The target is a phage tail assembly protein, or possibly one domain of it: MVQVRVHETPSAVAESPVKSDQVRDASGRVITLRELDPVQESRLTVAVGPEMAINVMYMNMYAFPAAAVADIDGEEYPLPQNPKQIEGMLAILGKSGLKAISASLRARAKDEDDEATATAAKN

The starting binder is a nanobody, numbered sequentially along its chain: QVQLVESGGGLVQAGGSLRLSCAASGSSVSNFIVGWYRQAPGKERELVAAILIDDSTAYADSVKGRFTISRDNAKNTVYLQMNSLKPEDTAVYYCNFIDVSSPGGYYNAKQYWGKGTPVTVSS

Predicted complex (target, then binder):
Amino acid sequence: MVQVRVHETPSAVAESPVKSDQVRDASGRVITLRELDPVQESRLTVAVGPEMAINVMYMNMYAFPAAAVADIDGEEYPLPQNPKQIEGMLAILGKSGLKAISASLRARAKDEDDEATATAAKN
Amino acid sequence: QVQLVESGGGLVQAGGSLRLSCAASGSSVSNFIVGWYRQAPGKERELVAAILIDDSTAYADSVKGRFTISRDNAKNTVYLQMNSLKPEDTAVYYCNFIDVSSPGGYYNAKQYWGKGTPVTVSS
């Protein structure tokens, strides 16, 4: 009987591994992220209005991170439908939640760009 | 690359009209969110009008009912029709094109600015 026992370095009781659609923020919350399809992105731009939708910084720093939250520690959240709901989610997330989500969204955007470039080069 | 050229500015009497044009080269205007901004001497640049990809629009309160933003895909140009001009509309007007069509959407958005076209409204 072969058992590969990695000496359990007494890892602190490790938080469960997160799934690919989840991030863990610095306070230990597990946040499940939704991917927005084009219909959902359109709904978000309507929800914020054209004046805010042209503001790329607002959209990337606040609107998209707020809209990306599907679940926090088992509590589900719908797509925000107005700026007040965006602000409410930002208040729930705080700095730690927002930082974790923003890093994940930047990584997703980079991966999508890299895949498109690789596909074009292959053709 | 994408380049933007504004035109149509000049000197006009109060109550008059001007139509600003922002002609794009290097990509189709249909792929962009477009804003017109203005900056008076000693003031910060402010959004005047915006048109989203679905052609929904927004206007600053100070210009509502007087200014109209529009897009002409055939001429690859965006317009700002300015009616009932007032001395306080005196500014340099800039067009801003935002490309959110790349993979990664708003995160990878690219922004382009024209060089500006001066508008002077005399009393």

All structures and binding outcomes here are computed predictions, not measurements.

## Gly35 and Tyr106

The first mutant changes binder Gly35 to Asp and Tyr106 to Phe. Gly35 grazes target Ile54. Tyr106, in CDR3, lies against target Ala53, Val56, Met59 and Phe64, hydrogen-bonds to the Ala53 backbone, and bonds through its own backbone to Asn60.

The change is predicted to hurt binding badly, and no reliable complex emerges. Either a charge beside a hydrophobic residue or the missing hydroxyl could be responsible. The starting design remains the incumbent.

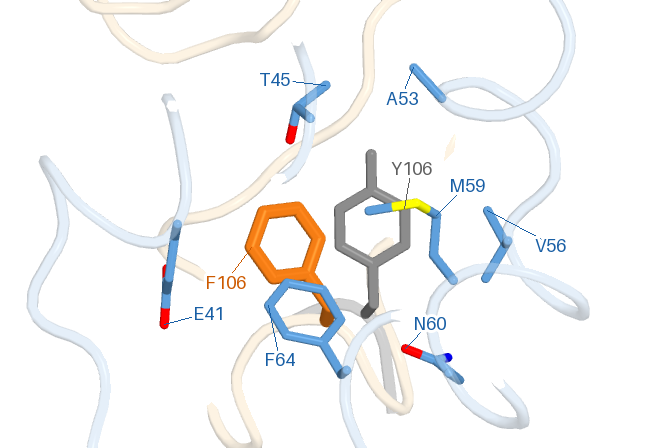
Tyr106 to Phe near target Ala53, Val56, Met59 and Phe64, with the old side chain gray, the new one orange and the target blue. The close-ups each come from a single predicted structure, whose polar contacts are dashed; the discussion ignores those that don't recur across predictions.

## Tyr106

Binder Tyr106, with those same contacts, changes to His alone.

This mutant is predicted to stick far worse than the incumbent and has no dependable placement. The smaller, more polar ring probably cannot both cover the hydrophobic patch and reach the target backbone.

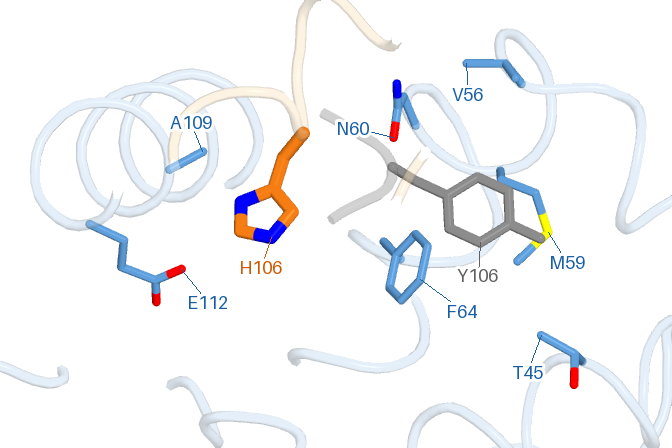
Tyr106 to His, overlaid on the earlier pose, near target Val56, Met59 and Phe64.

## Leu52, Gly104 and Tyr107

The binder edits are Leu52 to Phe, Gly104 to Arg and Tyr107 to Phe. Leu52 touches target Pro50 and Ala53. The Gly104 backbone bonds to target Glu112, while Tyr107 meets target Asn60, Arg106 and Ala109.

The mutant is expected to engage far less tightly than the incumbent, and its position is unresolved. Added bulk at 52 or 104 is a plausible cause, but neither is tested separately.

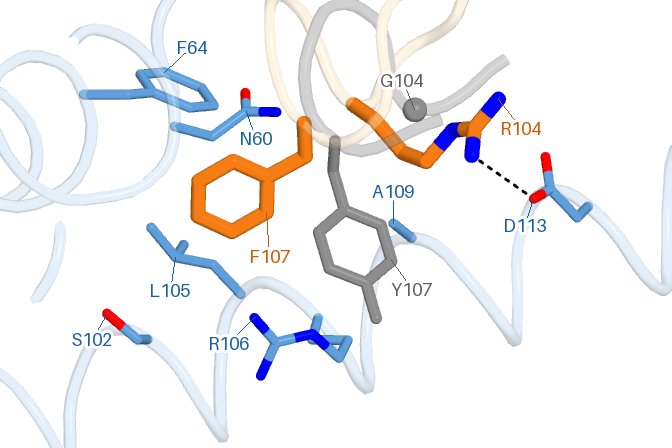
Tyr107 to Phe and Gly104 to Arg near target Asn60, Arg106 and Ala109.

## Leu52 and Tyr59

In CDR2, binder Leu52, against target Pro50 and Ala53, changes to Ile. Tyr59, which has no lasting contact, changes to Ser.

The modelled bond with the target is stronger, making this mutant the incumbent. Ile52 rests against target Thr45, Val46 and Pro50, and binder Ile33 now reaches target Ala53. The branched side chain may fit this surface better, although Ser59 could help indirectly.

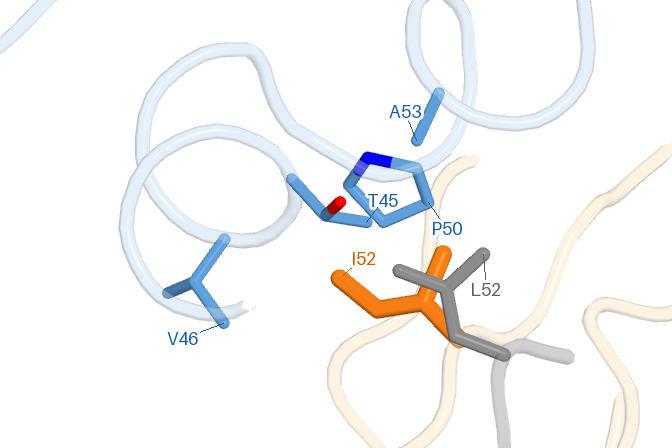
Leu52 to Ile beside target Thr45, Val46, Pro50 and Ala53.

## Asp54, Ile98 and Tyr107

This mutant changes binder Asp54 to Glu, Ile98 to Leu and Tyr107 to Phe. Asp54 touches target Val46, and Ile98 touches target Ile54 and Val56. Tyr107 hydrogen-bonds with target Asn60 and lies against Leu105, Arg106 and Ala109.

Predicted affinity moves upward, and all three edits are kept. The longer Glu54 reaches the hydroxyls of target Ser42 and Thr45, which may explain the gain. Leu98 and Phe107 preserve their predecessors' packing, so the lost bonds to target Asn60 seem dispensable.

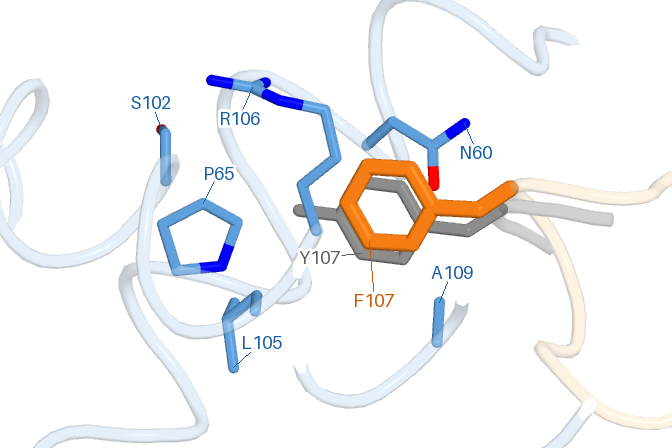
Tyr107 to Phe among target Asn60, Leu105, Arg106 and Ala109.

## Ala58

Binder Ala58, which sits against target Pro50 and Glu51, changes to Gly.

In this model, the edit leaves the binder far better at binding, and the mutant becomes the incumbent. Gly58 only brushes those residues, so added contact is not the explanation. Removing the methyl group may relieve crowding or let the backbone settle more comfortably.

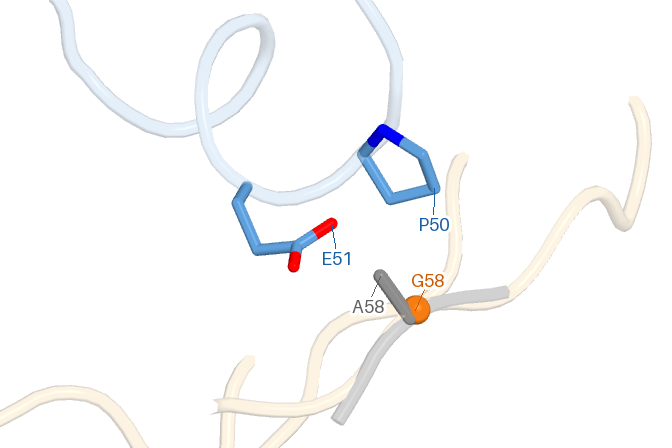
Ala58 to Gly opposite target Pro50 and Glu51.

## Ser56, Val100 and Gln111

The binder edits are Ser56 to Thr, Val100 to Thr and Gln111 to Glu. Ser56 grazes target Pro50, Gln111 grazes target Val56, and Val100 has no regular partner.

The change is roughly neutral for predicted binding, so the incumbent stands. Thr56 meets target Pro50 more fully and binder Glu54 gains a hydrogen bond to target Thr45, but binder Ala109 loses target Val56. These small effects may cancel.

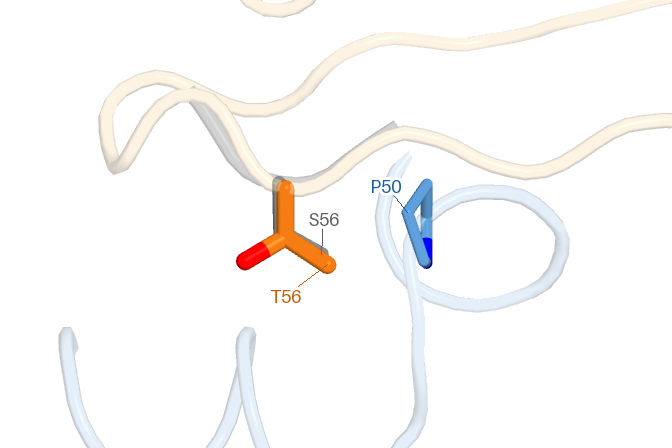
Ser56 to Thr beside target Pro50.

## Gly35, Ser59 and Pro103

Binder Gly35 changes to Ala, Ser59 to Arg and Pro103 to Glu. The first two lightly touch target Ile54 and Glu51, respectively, while Pro103 rests on target Ala116.

This mutant is predicted to stick far worse than the incumbent. Ala35 contacts target Ile54 and Arg59 makes a backbone bond to target Glu51, but Glu103 finds no partner and binder Gly104 loses its bond to target Glu112. Replacing a rigid proline with an acid near target Glu112 and Asp113 may unsettle the loop.

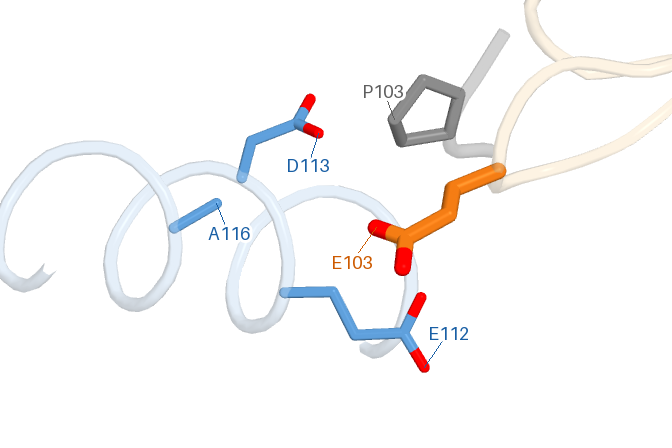
Pro103 to Glu near target Glu112, Asp113 and Ala116.

## Val29, Glu54 and Gly58

The binder edits are Val29 to Ile, Glu54 to Asp and Gly58 to Ser. Val29 has no stable contact, Glu54 bonds to target Ser42 and touches Val46, and Gly58 skims target Pro50 and Glu51.

The mutant is expected to engage far less tightly than the incumbent. Asp54 retains only target Val46, while Ser58 touches target Pro50 and bonds to the Glu51 backbone. Given the earlier result with Ala58, restoring a side chain there is the likeliest cost, though the shorter acid may contribute.

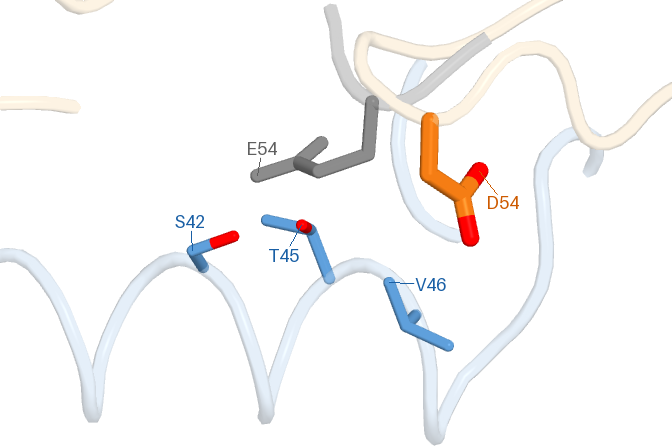
Glu54 to Asp near target Ser42, Thr45 and Val46.

## Ser56

Binder Ser56, at the edge of target Pro50, changes to Thr alone.

The computed bond is about as strong as in the incumbent, which stays. Thr56 again leans on target Pro50, and binder Glu54 again bonds to target Thr45. The extra methyl group seems tolerated but adds little.

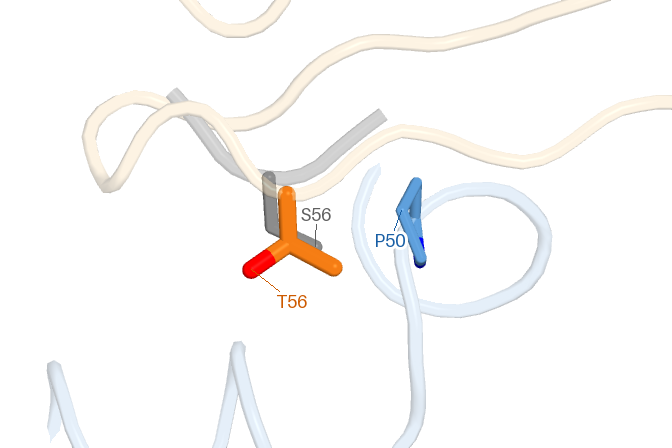
Ser56 to Thr next to target Pro50.

## Asp55, Ser56 and Gln111

This mutant changes binder Asp55 to Gly, Ser56 to Thr and Gln111 to Glu. Asp55 has no persistent contact, and the other two graze target Pro50 and Val56, respectively.

Predicted affinity moves upward, and the mutant takes over as incumbent. Thr56 meets target Pro50, Gly55 and Glu111 have no steady partners, and binder Glu54 loses target Ser42. These contacts do not explain the gain. Since the other two edits appeared in a neutral mutant, Gly55 may be responsible, perhaps by easing the CDR2 turn.

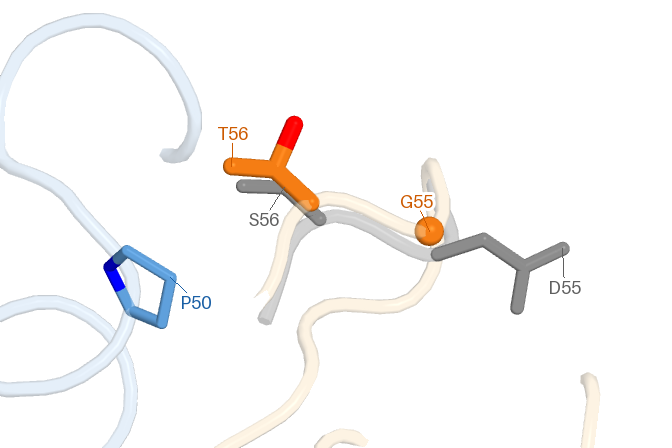
Ser56 to Thr and Asp55 to Gly near target Pro50.

## Ile33, Ile52 and Phe107

The binder edits are Ile33 to Met, Ile52 to Trp and Phe107 to Ser. Ile33 touches target Ala53 and Ile54, and Ile52 touches target Thr45, Val46 and Pro50. Phe107 spans target Asn60, Leu105, Arg106 and Ala109.

In this model, the binder appears far worse at binding and finds no convincing placement. Trp may overfill position 52, while Ser gives up a broad aromatic surface; the effects cannot be separated.

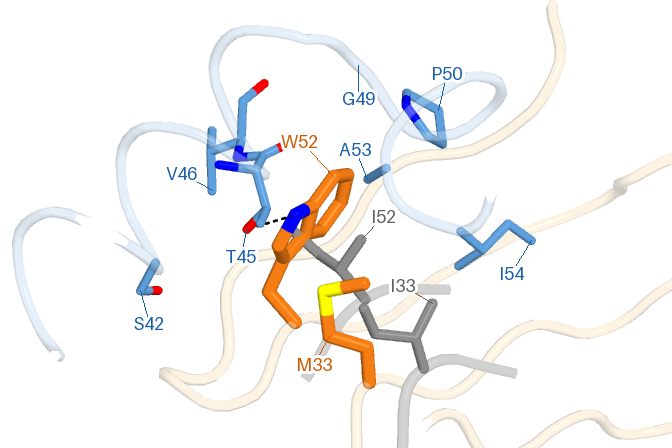
Ile52 to Trp and Ile33 to Met near target Val46, Pro50, Ala53 and Ile54.

## Leu98

Binder Leu98, against target Ile54 and Val56, changes to Tyr.

The change is predicted to hurt binding severely. Tyr98 keeps both partners, and binder Ala50 and Ser59 even gain contacts with target Ile54 and Glu51, respectively. The contacts alone give no reason, but a large ring with a hydroxyl may fit poorly where Ile and Leu both serve.

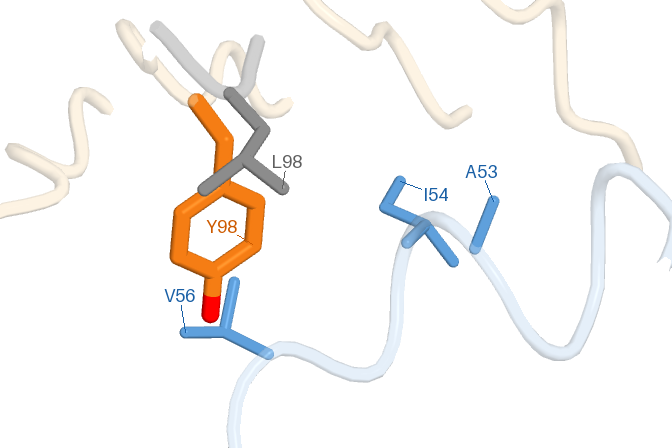
Leu98 to Tyr beside target Ala53, Ile54 and Val56.

## Tyr106 and Asn108

Binder Tyr106 changes to His and Asn108 to Arg. Tyr106 covers target Val56, Met59 and Phe64 and bonds to Ala53 and Asn60, whereas Asn108 just reaches target Asp113.

This mutant is predicted to stick far worse than the incumbent. Arg108 forms salt bridges with target Glu112 and Asp113, but His106 only brushes target Asn60 and Phe64. The binder shifts, and its Pro103 and Gly104 lose their partners. The new charge pairs apparently cannot replace the tyrosine.

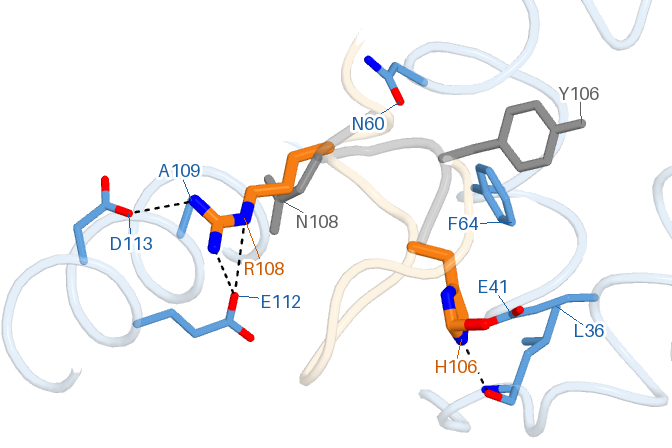
Tyr106 to His and Asn108 to Arg near target Phe64, Glu112 and Asp113, with the old binder overlaid on the new pose.

## Ala50, Thr57 and Ala109

The binder edits are Ala50 to Leu, Thr57 to Tyr and Ala109 to Ile. Ala50 touches target Pro50, Thr57 grazes it, and Ala109 touches target Val56.

The mutant is expected to engage far less tightly than the incumbent, with no trustworthy arrangement. All three edits add bulk, so crowding is plausible, though its source is unclear.

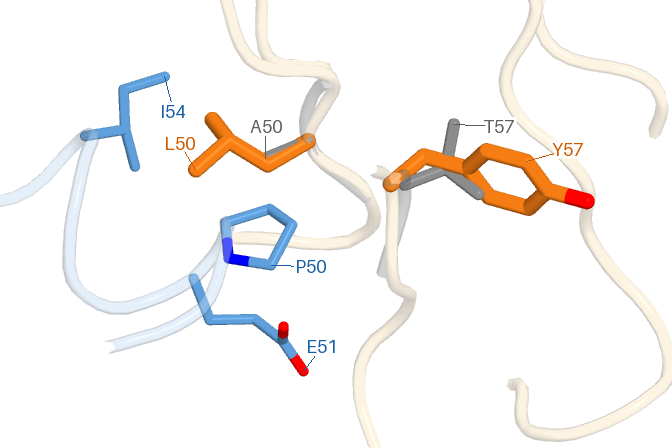
Ala50 to Leu and Thr57 to Tyr, overlaid on the earlier pose, near target Pro50, Glu51 and Ile54.

## Gly35, Thr57 and Tyr106

Binder Gly35 changes to Thr, Thr57 to Ser and Tyr106 to Pro. Gly35 and Thr57 skim target Ile54 and Pro50, respectively, while Tyr106 fills its site between target Ala53 and Phe64.

The modelled bond is far weaker than in the incumbent, and the docking is uncertain. Proline removes the aromatic ring, hydroxyl and backbone NH together, making it the leading suspect.

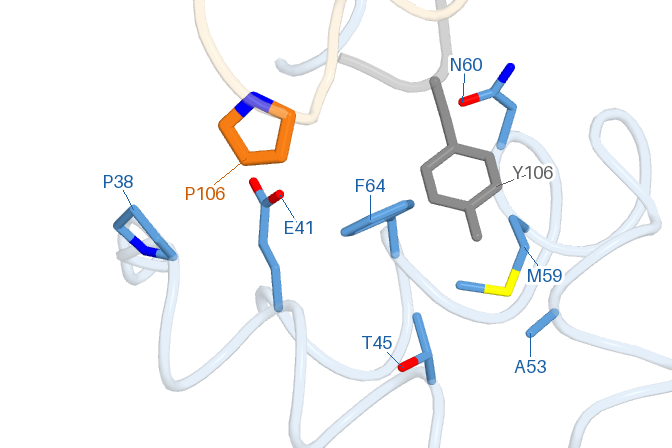
Tyr106 to Pro, overlaid on the earlier pose, near target Ala53, Met59, Asn60 and Phe64.

## What the target wants

The best design is the incumbent carrying Ile52, Glu54, Gly55, Thr56, Gly58, Ser59, Leu98, Phe107 and Glu111. It has a confidently modelled interface and is predicted to bind far better than the start.

Its sequence is: QVQLVESGGGLVQAGGSLRLSCAASGSSVSNFIVGWYRQAPGKERELVAAIIIEGTTGSADSVKGRFTISRDNAKNTVYLQMNSLKPEDTAVYYCNFLDVSSPGGYFNAKEYWGKGTPVTVSS

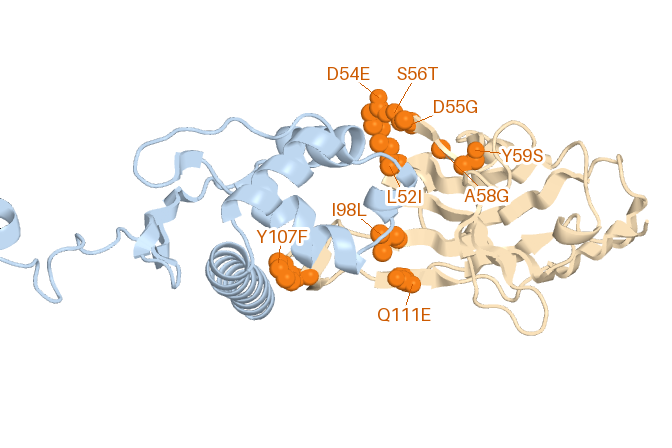
The final complex, with the target pale blue, the binder pale orange and side chains that differ from the start as orange spheres.

The predictions favor a close, largely hydrophobic fit against the target's helices. Binder position 106 wants Tyr, which covers target Val56, Met59 and Phe64 while bonding to the Ala53 backbone; every mutant replacing it fares far worse. Position 107 suits an aromatic ring against target Leu105, Arg106 and Ala109, with no need for a hydroxyl. Binder Pro103 and Gly104 hold the loop beside target Ala116 and Glu112.

Around target Ile54 and Val56, the models favor the aliphatic binder residues Ile33, Leu47, Leu98 and Ala109. Near target Pro50, they favor a compact CDR2, with Ile52, Gly58 and probably Gly55.

The predictions argue against a side chain at binder position 58 and against Tyr at 98. Less certainly, since these edits come in groups, they discourage aromatics at 52, anything larger than Gly at 35 and an acid at 103. New hydrogen bonds or salt bridges do not make up for a disturbed fit in these models.